The target is an HTH gntR-type domain-containing protein from an Actinomycetes bacterium.

Target sequence: MCAGQASAGYVDQVPREQLPPYLRVSADLRRKIEEGELLPGEQLPSLDRLAAEYNVSRATAQRAIKELASEGVIETRPRWGAFVAERRD

Starting antibody Fv, numbered sequentially along its heavy (H:) and light (L:) chains: VH: EVQLQQSGPELVKPGASVKISCKTSGYTSTTYGIYWVKQSLGKSLEWIGGNYSENGGATYKQFFKGKATLTVDKSSSTAYMELRSLTSEDSAVYYCARAGWISGKLKAFWGQGTSVTVSS VL: DIVMTQSQKFMSTSVGDRVSVTCKSSQNIFKALAWYQQKPGQSPKALIYSASRRFSGVPDHFTGSGSGTDFTLTISNVQSADLAEYFCQQLVQAPRTFGGGTKLEIK

Modelled complex:
């Protein structure tokens, strides 16, 4: 079972305050994207800024980004960082 | 269906302040993701800033820092933009706008615009 | 700030023609570009996002293309209802700047 598929289902099944930190971060970023706070093609803040914003480690922020990338919600581009996916079907 | 309804036209004197409201109806969750745009007569659209966080965080274009203050009232689903120390250069139509994914499709919504006229 | 340039302020065309509105960014914005239509006296209406993807309900005769710094909105089989001003906007980073606009007139 892919971690992304399990994480998405897990997030829906538990209250947010009970989630592991990386799932809290990915869930909030997913909400921002869904609600238009972050728009298709927009560059996400750096890992350091995300870590500071959510009061988590850089590794936790990176794991949250990997989770969103596995779901197709964001796209990573080497040397450029993470971006909101430009297409969702 | 989602609508963004803005407050009515404002005719004000130089030096005054105005507070424009933008109420979201037909959308169930939040006033976040609202951004504001200025359009002076015969000119382009100018991005002012947006409210993107439940904690009241706002992002502004540098020129509008100190001119505009963006806030949200979650309980009434209303976003606000206050413009201070008005001059004739602030005369414009101001729009609120947002985008979001509804039924898997990206949709965009714009308010009807609020005309602000600053005259002596 | 990323500067968005629409070099043609005005364009004139005829019903049935094909017209292309151009937009250039001052730096790489990948495909993070939107196009808007504003008819006289109305609020802007979103046409295109991600450079080439139409918003729901936008007619097929609006086509977006480009990436990097050079972008084009093509209006094929122009109709009288396409009389409007067209704006591009970069979405890669705040401030989400707009181009200066291109007014399309129908002969």
């Amino acid at each position: 079972m892919c971690a992304g598929q399990a994480s998405a289902g897990y997030v829906d099944q538990v209250p947010r305050e009970q989630l592991p930190p990386y799932l809290r971060v990915s869930a909030d970023l997913r909400r921002k994207i869904e609600e238009g706070e972050l728009l298709p093609g927009e560059q996400l803040p750096s890992l350091d800024r995300l870590a500071a914003e959510y009061n988590v480690s850089r590794a936790t922020a990176q794991r949250a980004i990997k989770e969103l990338a596995s779901e197709g919600v964001i796209e990573t581009r080497p040397r450029w960082g993470a971006f909101v996916a430009e297409r969702r079907d | 269906e989602v609508q963004l309804q803005q407050s009515g036209p404002e005719l004000v004197k130089p030096g005054a302040s105005v507070k424009i409201s933008c109420k979201t109806s037909g959308y169930t969750s939040t006033t976040y993701g609202i951004y504001w745009v200025k359009q002076s007569l015969g000119k382009s659209l100018e991005w002012i800033g947006g409210n993107y966080s439940e904690n009241g965080g706002a992002t502004y274009k540098q020129f509008f820092k100190g001119k505009a203050t963006l806030t949200v009232d979650k309980s009434s689903s209303t976003a606000y933009m206050e413009l201070r120390s008005l001059t004739s250069e602030d005369s414009a139509v101001y729009y609120c706008a947002r985008a979001g994914w509804i039924s898997g499709k990206l949709k965009a919504f714009w308010g009807q615009g609020t005309s602000v006229t600053v005259s002596s | 700030d990323i500067v968005m340039t629409q070099s043609q302020k005005f364009m004139s065309t005829s019903v049935g023609d094909r017209v292309s509105v151009t937009c250039k960014s001052s730096q790489n914005i990948f495909k993070a570009l939107a196009w808007y239509q504003q008819k006289p006296g109305q609020s802007p209406k979103a046409l295109i996002y991600s450079a080439s993807r139409r918003f729901s309900g936008v007619p097929d005769h609006f086509t977006g293309s480009g990436s990097g710094t050079d972008f084009t909105l093509t209006i094929s089989n122009v109709q009288s209802a396409d009389l409007a001003e067209y704006f591009c906007q970069q979405l890669v980073q705040a401030p989400r700047t707009f181009g200066g606009g291109t007014k399309l007139e129908i002969k």

Nothing here comes from measurement; every structure and every effect on binding is a computed prediction.

## Round 1: H:100

The mutation is G to L at position H:100 in CDR-H3, where glycine only grazes the target's E34 and E35 (target residues carry no prefix). Predicted engagement of the target intensifies, and the leucine is carried forward. It packs against E35, while H:S53 gains a backbone hydrogen bond to E37. Glutamate's stem is nonpolar, and covering it probably explains the gain.

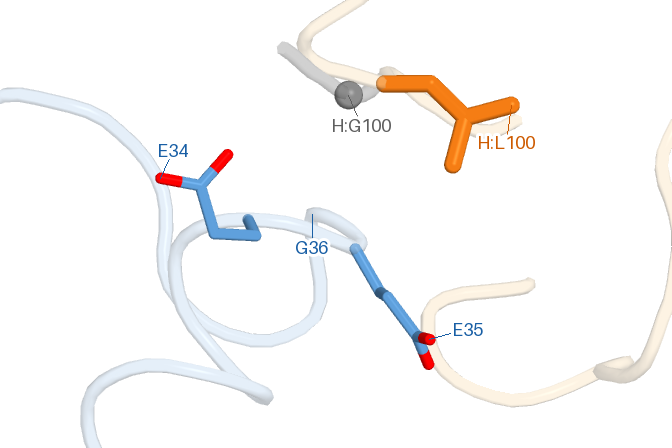
G to L at H:100 beside E34, E35 and G36, with the old side chain gray, the new one orange and target residues blue. Here and below, any dashes link polar atoms that lie close in one sampled model; only those that persist from model to model count as bonds in the text.

## Round 2: H:98 and L:50

R to P at position H:98 accompanies S to L at position L:50. The old residues hydrogen-bond to the backbone of E35 and E86, respectively. What the pair produces is much weaker predicted binding, and it is dropped. Leucine packs against P40 and E86, but proline makes no steady contact, the pose shifts, and H:W101 loses its backbone bond to E34. Neither new side chain can donate a hydrogen bond, a plausible cause.

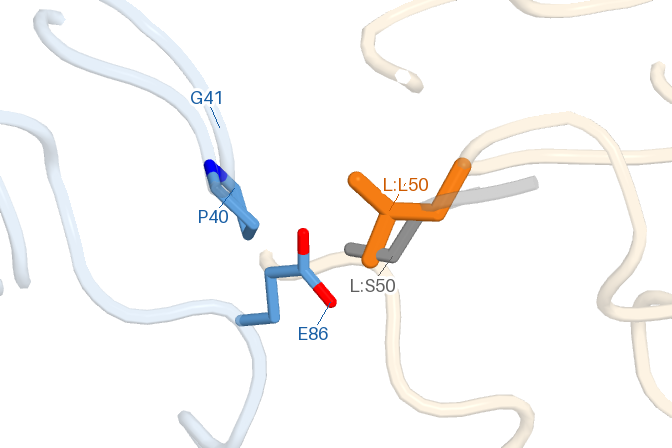
S to L at L:50, with P40, G41 and E86.

## Round 3: H:29 and H:51

S to T at position H:29 joins N to S at position H:51, altering residues that brush E35 and E37, respectively. It seems that the pair is strongly unfavorable to predicted binding, so it is set aside. Neither replacement holds a steady contact, and H:S53, H:L100 and H:W101 all lose interactions. The faint original contacts hardly explain this; loop shape may be involved.

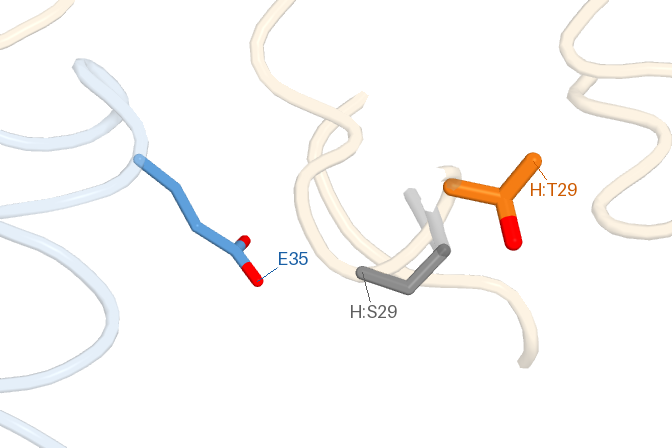
S to T at H:29, with E35.

## Round 4: H:100 and L:53

L to I at position H:100 comes with R to I at position L:53. The leucine packs against E35, and the arginine lies against the like-charged R87. The pair appears to boost modelled binding, and both mutations are kept. L:I53 still packs against R87 and L:K31 now meets E86, although H:I100 touches only lightly and H:Y52 and H:S53 lose contacts with E37. Relief of charge repulsion is the likeliest reason, but neither mutation is tested alone.

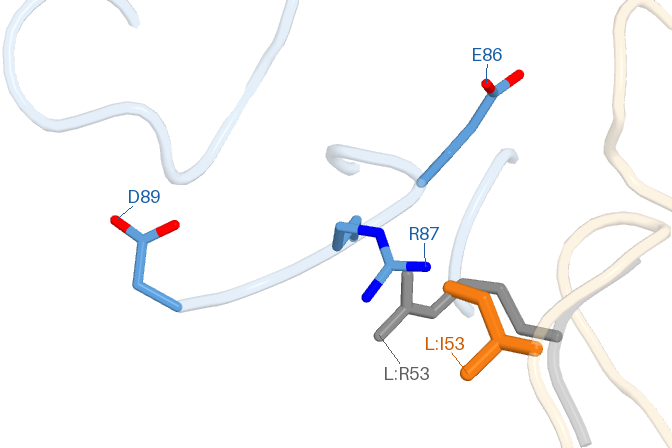
R to I at L:53, with E86, R87 and D89.

## Round 5: H:33 and L:30

G to Y at position H:33 is paired with F to N at position L:30. The glycine skims E35, G36 and E37; the phenylalanine rests on R77, W80 and F83. The variant is expected to bind far less avidly than the best design so far, which stands. Tyrosine packs against G36 and E37, but H:R98 loses its bond to E35. Asparagine hydrogen-bonds to R77 while giving up W80 and F83. Crowding and lost aromatic packing could both contribute.

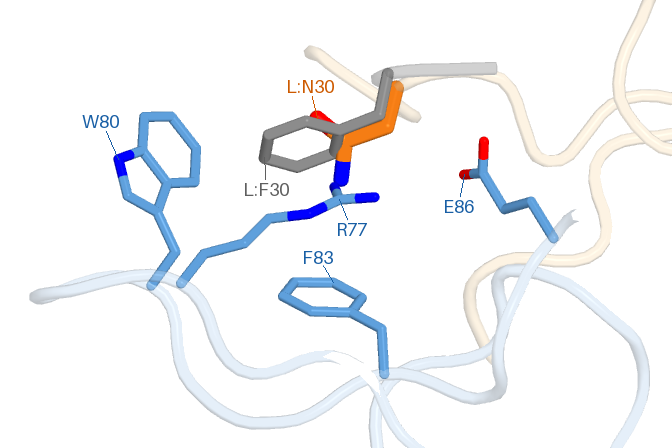
F to N at L:30, with R77, W80, F83 and E86.

## Round 6: H:33 and H:106

G to A at position H:33 comes with L to T at position H:106. The glycine lies lightly along E35 to E37, and the leucine covers P40. So altered, the binder is predicted to bind much less readily, and neither mutation stays. Alanine makes a backbone bond to E35, but H:R98 again loses its own, and threonine scarcely reaches P40. Position H:33 may lack room for a side chain, or P40 may need a larger nonpolar partner.

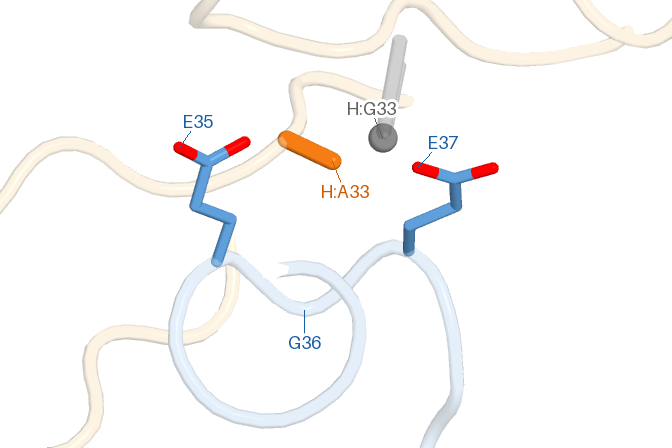
G to A at H:33, with E35, G36 and E37.

## Round 7: L:96

The mutation is R to W at position L:96 in CDR-L3. Arginine hydrogen-bonds to the E37 backbone, packs against L39 and forms a salt bridge with E42. Predicted engagement wanes sharply, and arginine is retained. The variant cannot be placed reliably on the target, presumably because a bulky, neutral ring cannot replace a flexible cation at this acidic site.

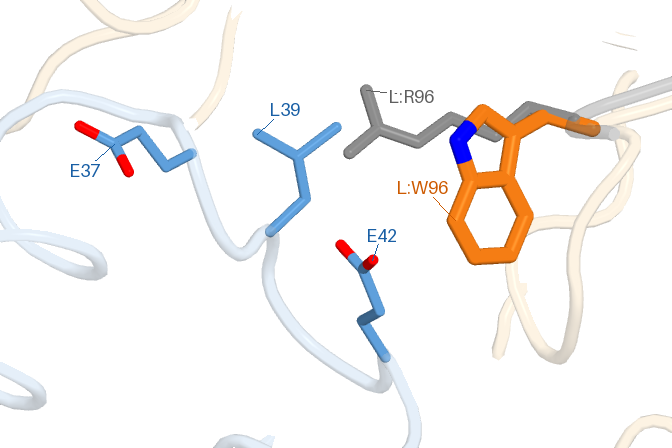
R to W at L:96, laid onto the earlier design's pose, with E37, L39 and E42.

## Round 8: H:98 and L:91

R to I at position H:98 joins L to R at position L:91. The original arginine bonds to the E35 backbone, and the leucine grazes the stretch from L39 to E42. What these mutations produce is far weaker modelled binding, and they are discarded. No dependable pose emerges. Losing the backbone bond or burying a long, charged side chain could be responsible.

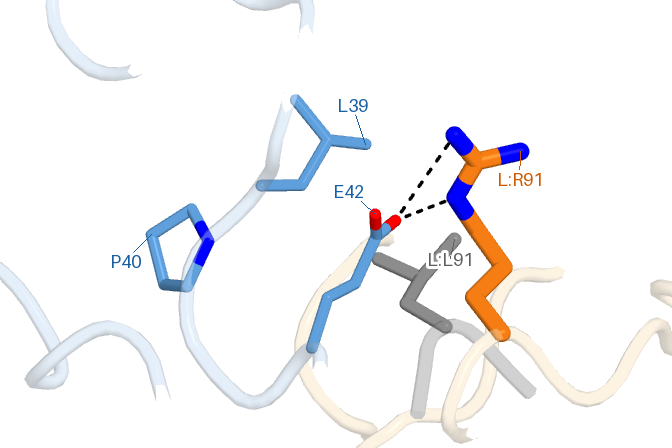
L to R at L:91, with L39, P40 and E42.

## Round 9: H:55, H:100 and L:50

The mutations are N to S at position H:55, I to F at position H:100 and S to D at position L:50. The asparagine has no steady contact, the isoleucine brushes E34 and E35, and the serine bonds to the E86 backbone. Together the mutations seem highly unfavorable to predicted binding and are not kept. With the pose uncertain, reasons are tentative: aspartate may repel E86, and phenylalanine may be too large.

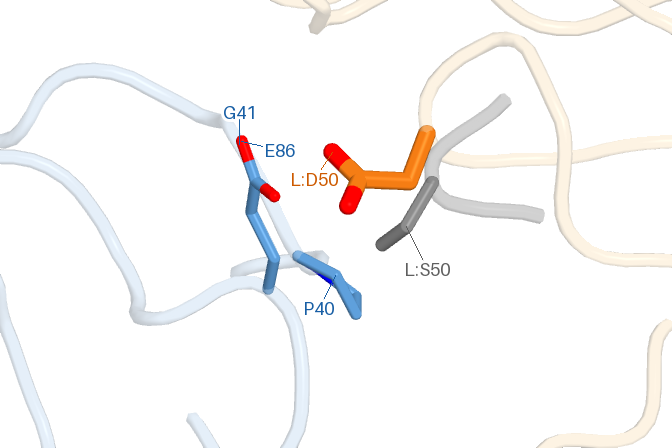
S to D at L:50, with P40, G41 and E86.

## Round 10: L:93

The mutation is Q to N at position L:93, where glutamine lightly touches Q43. By the calculation, it appears to be neutral, and the best design so far is unchanged. The shorter amide hydrogen-bonds to Q43, perhaps only replacing a similar bond to water.

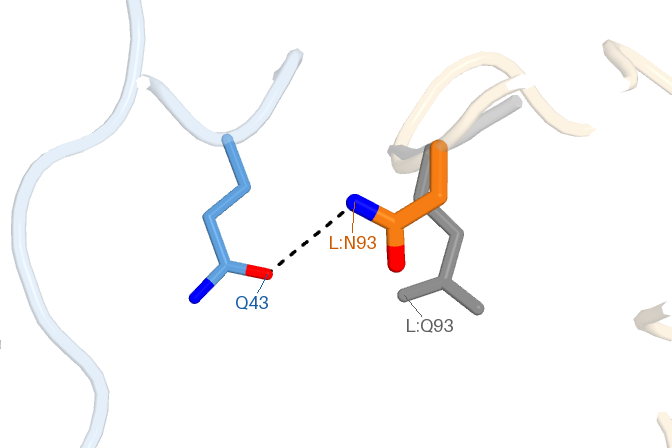
Q to N at L:93, with Q43.

## Round 11: H:32, L:93 and L:94

Y to E at position H:32, Q to N at position L:93 and A to K at position L:94 arrive together. The tyrosine packs against E37, the glutamine grazes Q43, and the alanine has no steady partner. This variant is predicted to bind more avidly than the best design so far, and all three mutations are carried forward.

L:K94 bonds to the E37 backbone and forms a salt bridge with E42. H:E32 keeps the packing on E37, H:Y52 regains it, and H:S53 bonds to R31 and E37. L:N93, neutral alone, only brushes Q43. Lysine's charge pairing is the most evident explanation, though its share is not isolated.

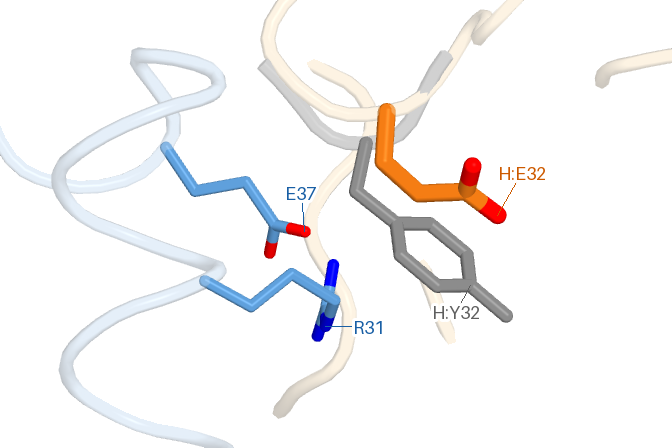
Y to E at H:32, with R31 and E37.

## Round 12: H:53 and L:30

S to A at position H:53 accompanies F to Y at position L:30. The serine bonds to R31 and E37, and the phenylalanine lies on R77, W80 and F83. The binder is now expected to bind less readily, so both original residues stay. Alanine loses the hydrogen bonds, tyrosine no longer packs against W80, and H:E32 moves near the like-charged E35. Any of these could account for the decline.

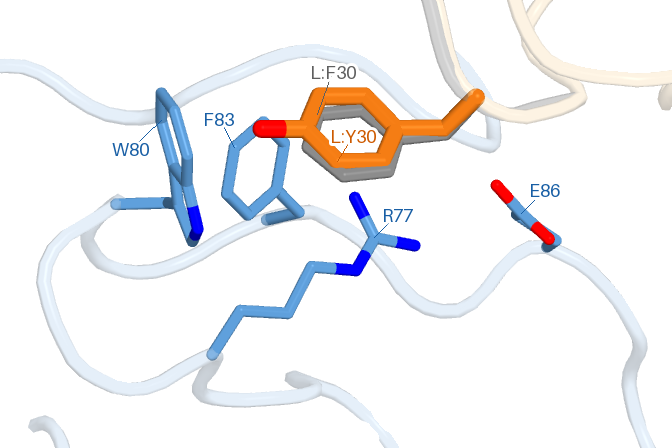
F to Y at L:30, with R77, W80, F83 and E86.

## Round 13: H:52, H:106 and L:50

This round combines Y to L at position H:52, L to Y at position H:106 and S to K at position L:50. The old residues contact E37, P40 and E86, respectively. Predicted engagement falls steeply, and the set is dropped. No trustworthy pose remains to show why. Lysine could complement E86 in charge, but may not fit where serine meets the backbone.

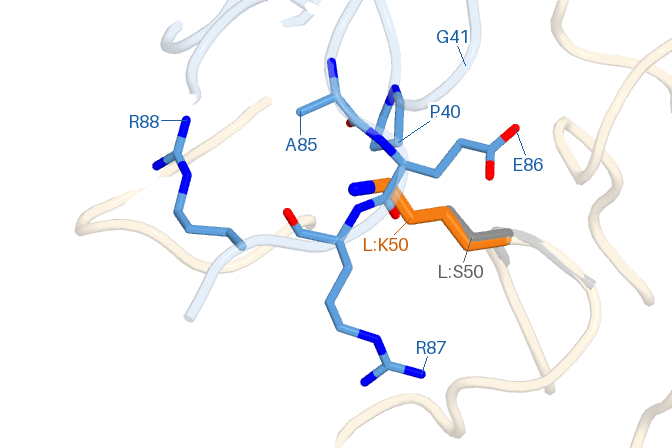
S to K at L:50, laid onto the earlier design's pose, with P40, G41 and A85 to R88.

## Round 14: H:100, L:53 and L:96

The mutations are I to T at position H:100, I to D at position L:53 and R to S at position L:96. The isoleucines pack against E35 and R87, and the arginine engages E37, L39 and E42. The result is much weaker predicted binding, and none is kept. The variant has no reliable placement. Serine cannot maintain the salt bridge, and reduced nonpolar packing may add to the cost.

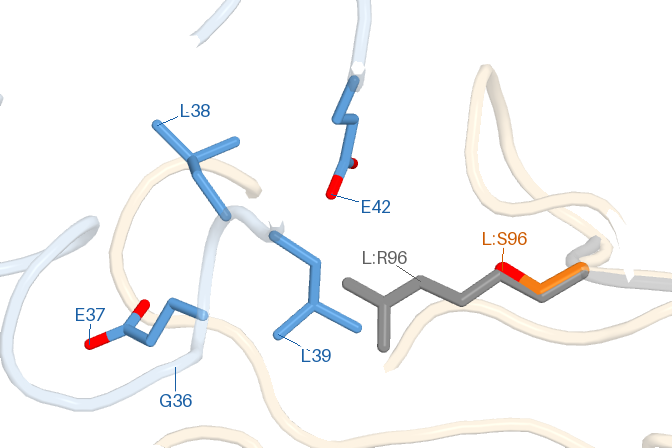
R to S at L:96, laid onto the earlier design's pose, with G36 to L39 and E42.

## Round 15: L:30 and L:96

F to E at position L:30 joins R to N at position L:96. The phenylalanine covers R77, W80 and F83, and the arginine holds E37, L39 and E42. The pair seems strongly unfavorable to predicted binding and is set aside. The model finds no convincing pose, plausibly because an aromatic contact and a salt bridge are removed together.

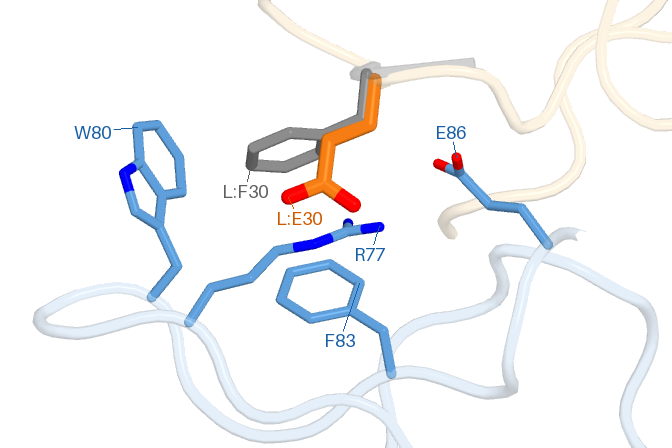
F to E at L:30, laid onto the earlier design's pose, with R77, W80, F83 and E86.

## What the target favors

The best design overall comes from round 11. Its interface is modelled with confidence, and its predicted binding is far better than the starting design's.

Final sequence: VH: EVQLQQSGPELVKPGASVKISCKTSGYTSTTEGIYWVKQSLGKSLEWIGGNYSENGGATYKQFFKGKATLTVDKSSSTAYMELRSLTSEDSAVYYCARAIWISGKLKAFWGQGTSVTVSS VL: DIVMTQSQKFMSTSVGDRVSVTCKSSQNIFKALAWYQQKPGQSPKALIYSASIRFSGVPDHFTGSGSGTDFTLTISNVQSADLAEYFCQQLVNKPRTFGGGTKLEIK

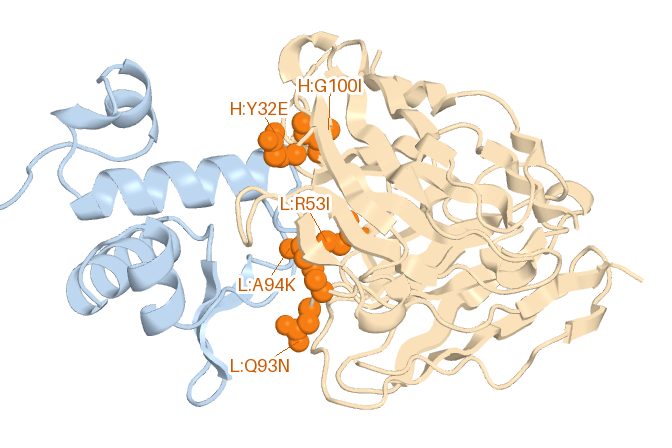
The final complex, with the target pale blue, the binder pale orange and side chains that differ from the start as orange spheres.

The predictions favor positive, hydrogen-bonding side chains facing the acidic loop around E37 and E42: arginine at L:96, the best-supported requirement, and lysine at L:94. They favor nonpolar packing from leucine or isoleucine at H:100 against E35, leucine at H:106 against P40, phenylalanine at L:30 against R77, W80 and F83, and isoleucine at L:53 against R87.

Hydrogen bonds complete the modelled interface, from H:R98 to E35, H:W101 to E34, H:S53 to R31 and E37, L:S50 to E86 and L:V92 to Q43. Most involve the target's backbone.

The predictions argue against replacing either arginine at H:98 or L:96, enlarging H:G33 or L:S50, making L:30 more polar, or setting a positive charge against R87. Apart from L:96, these cautions rest on combined mutations, so the contribution of each position remains uncertain.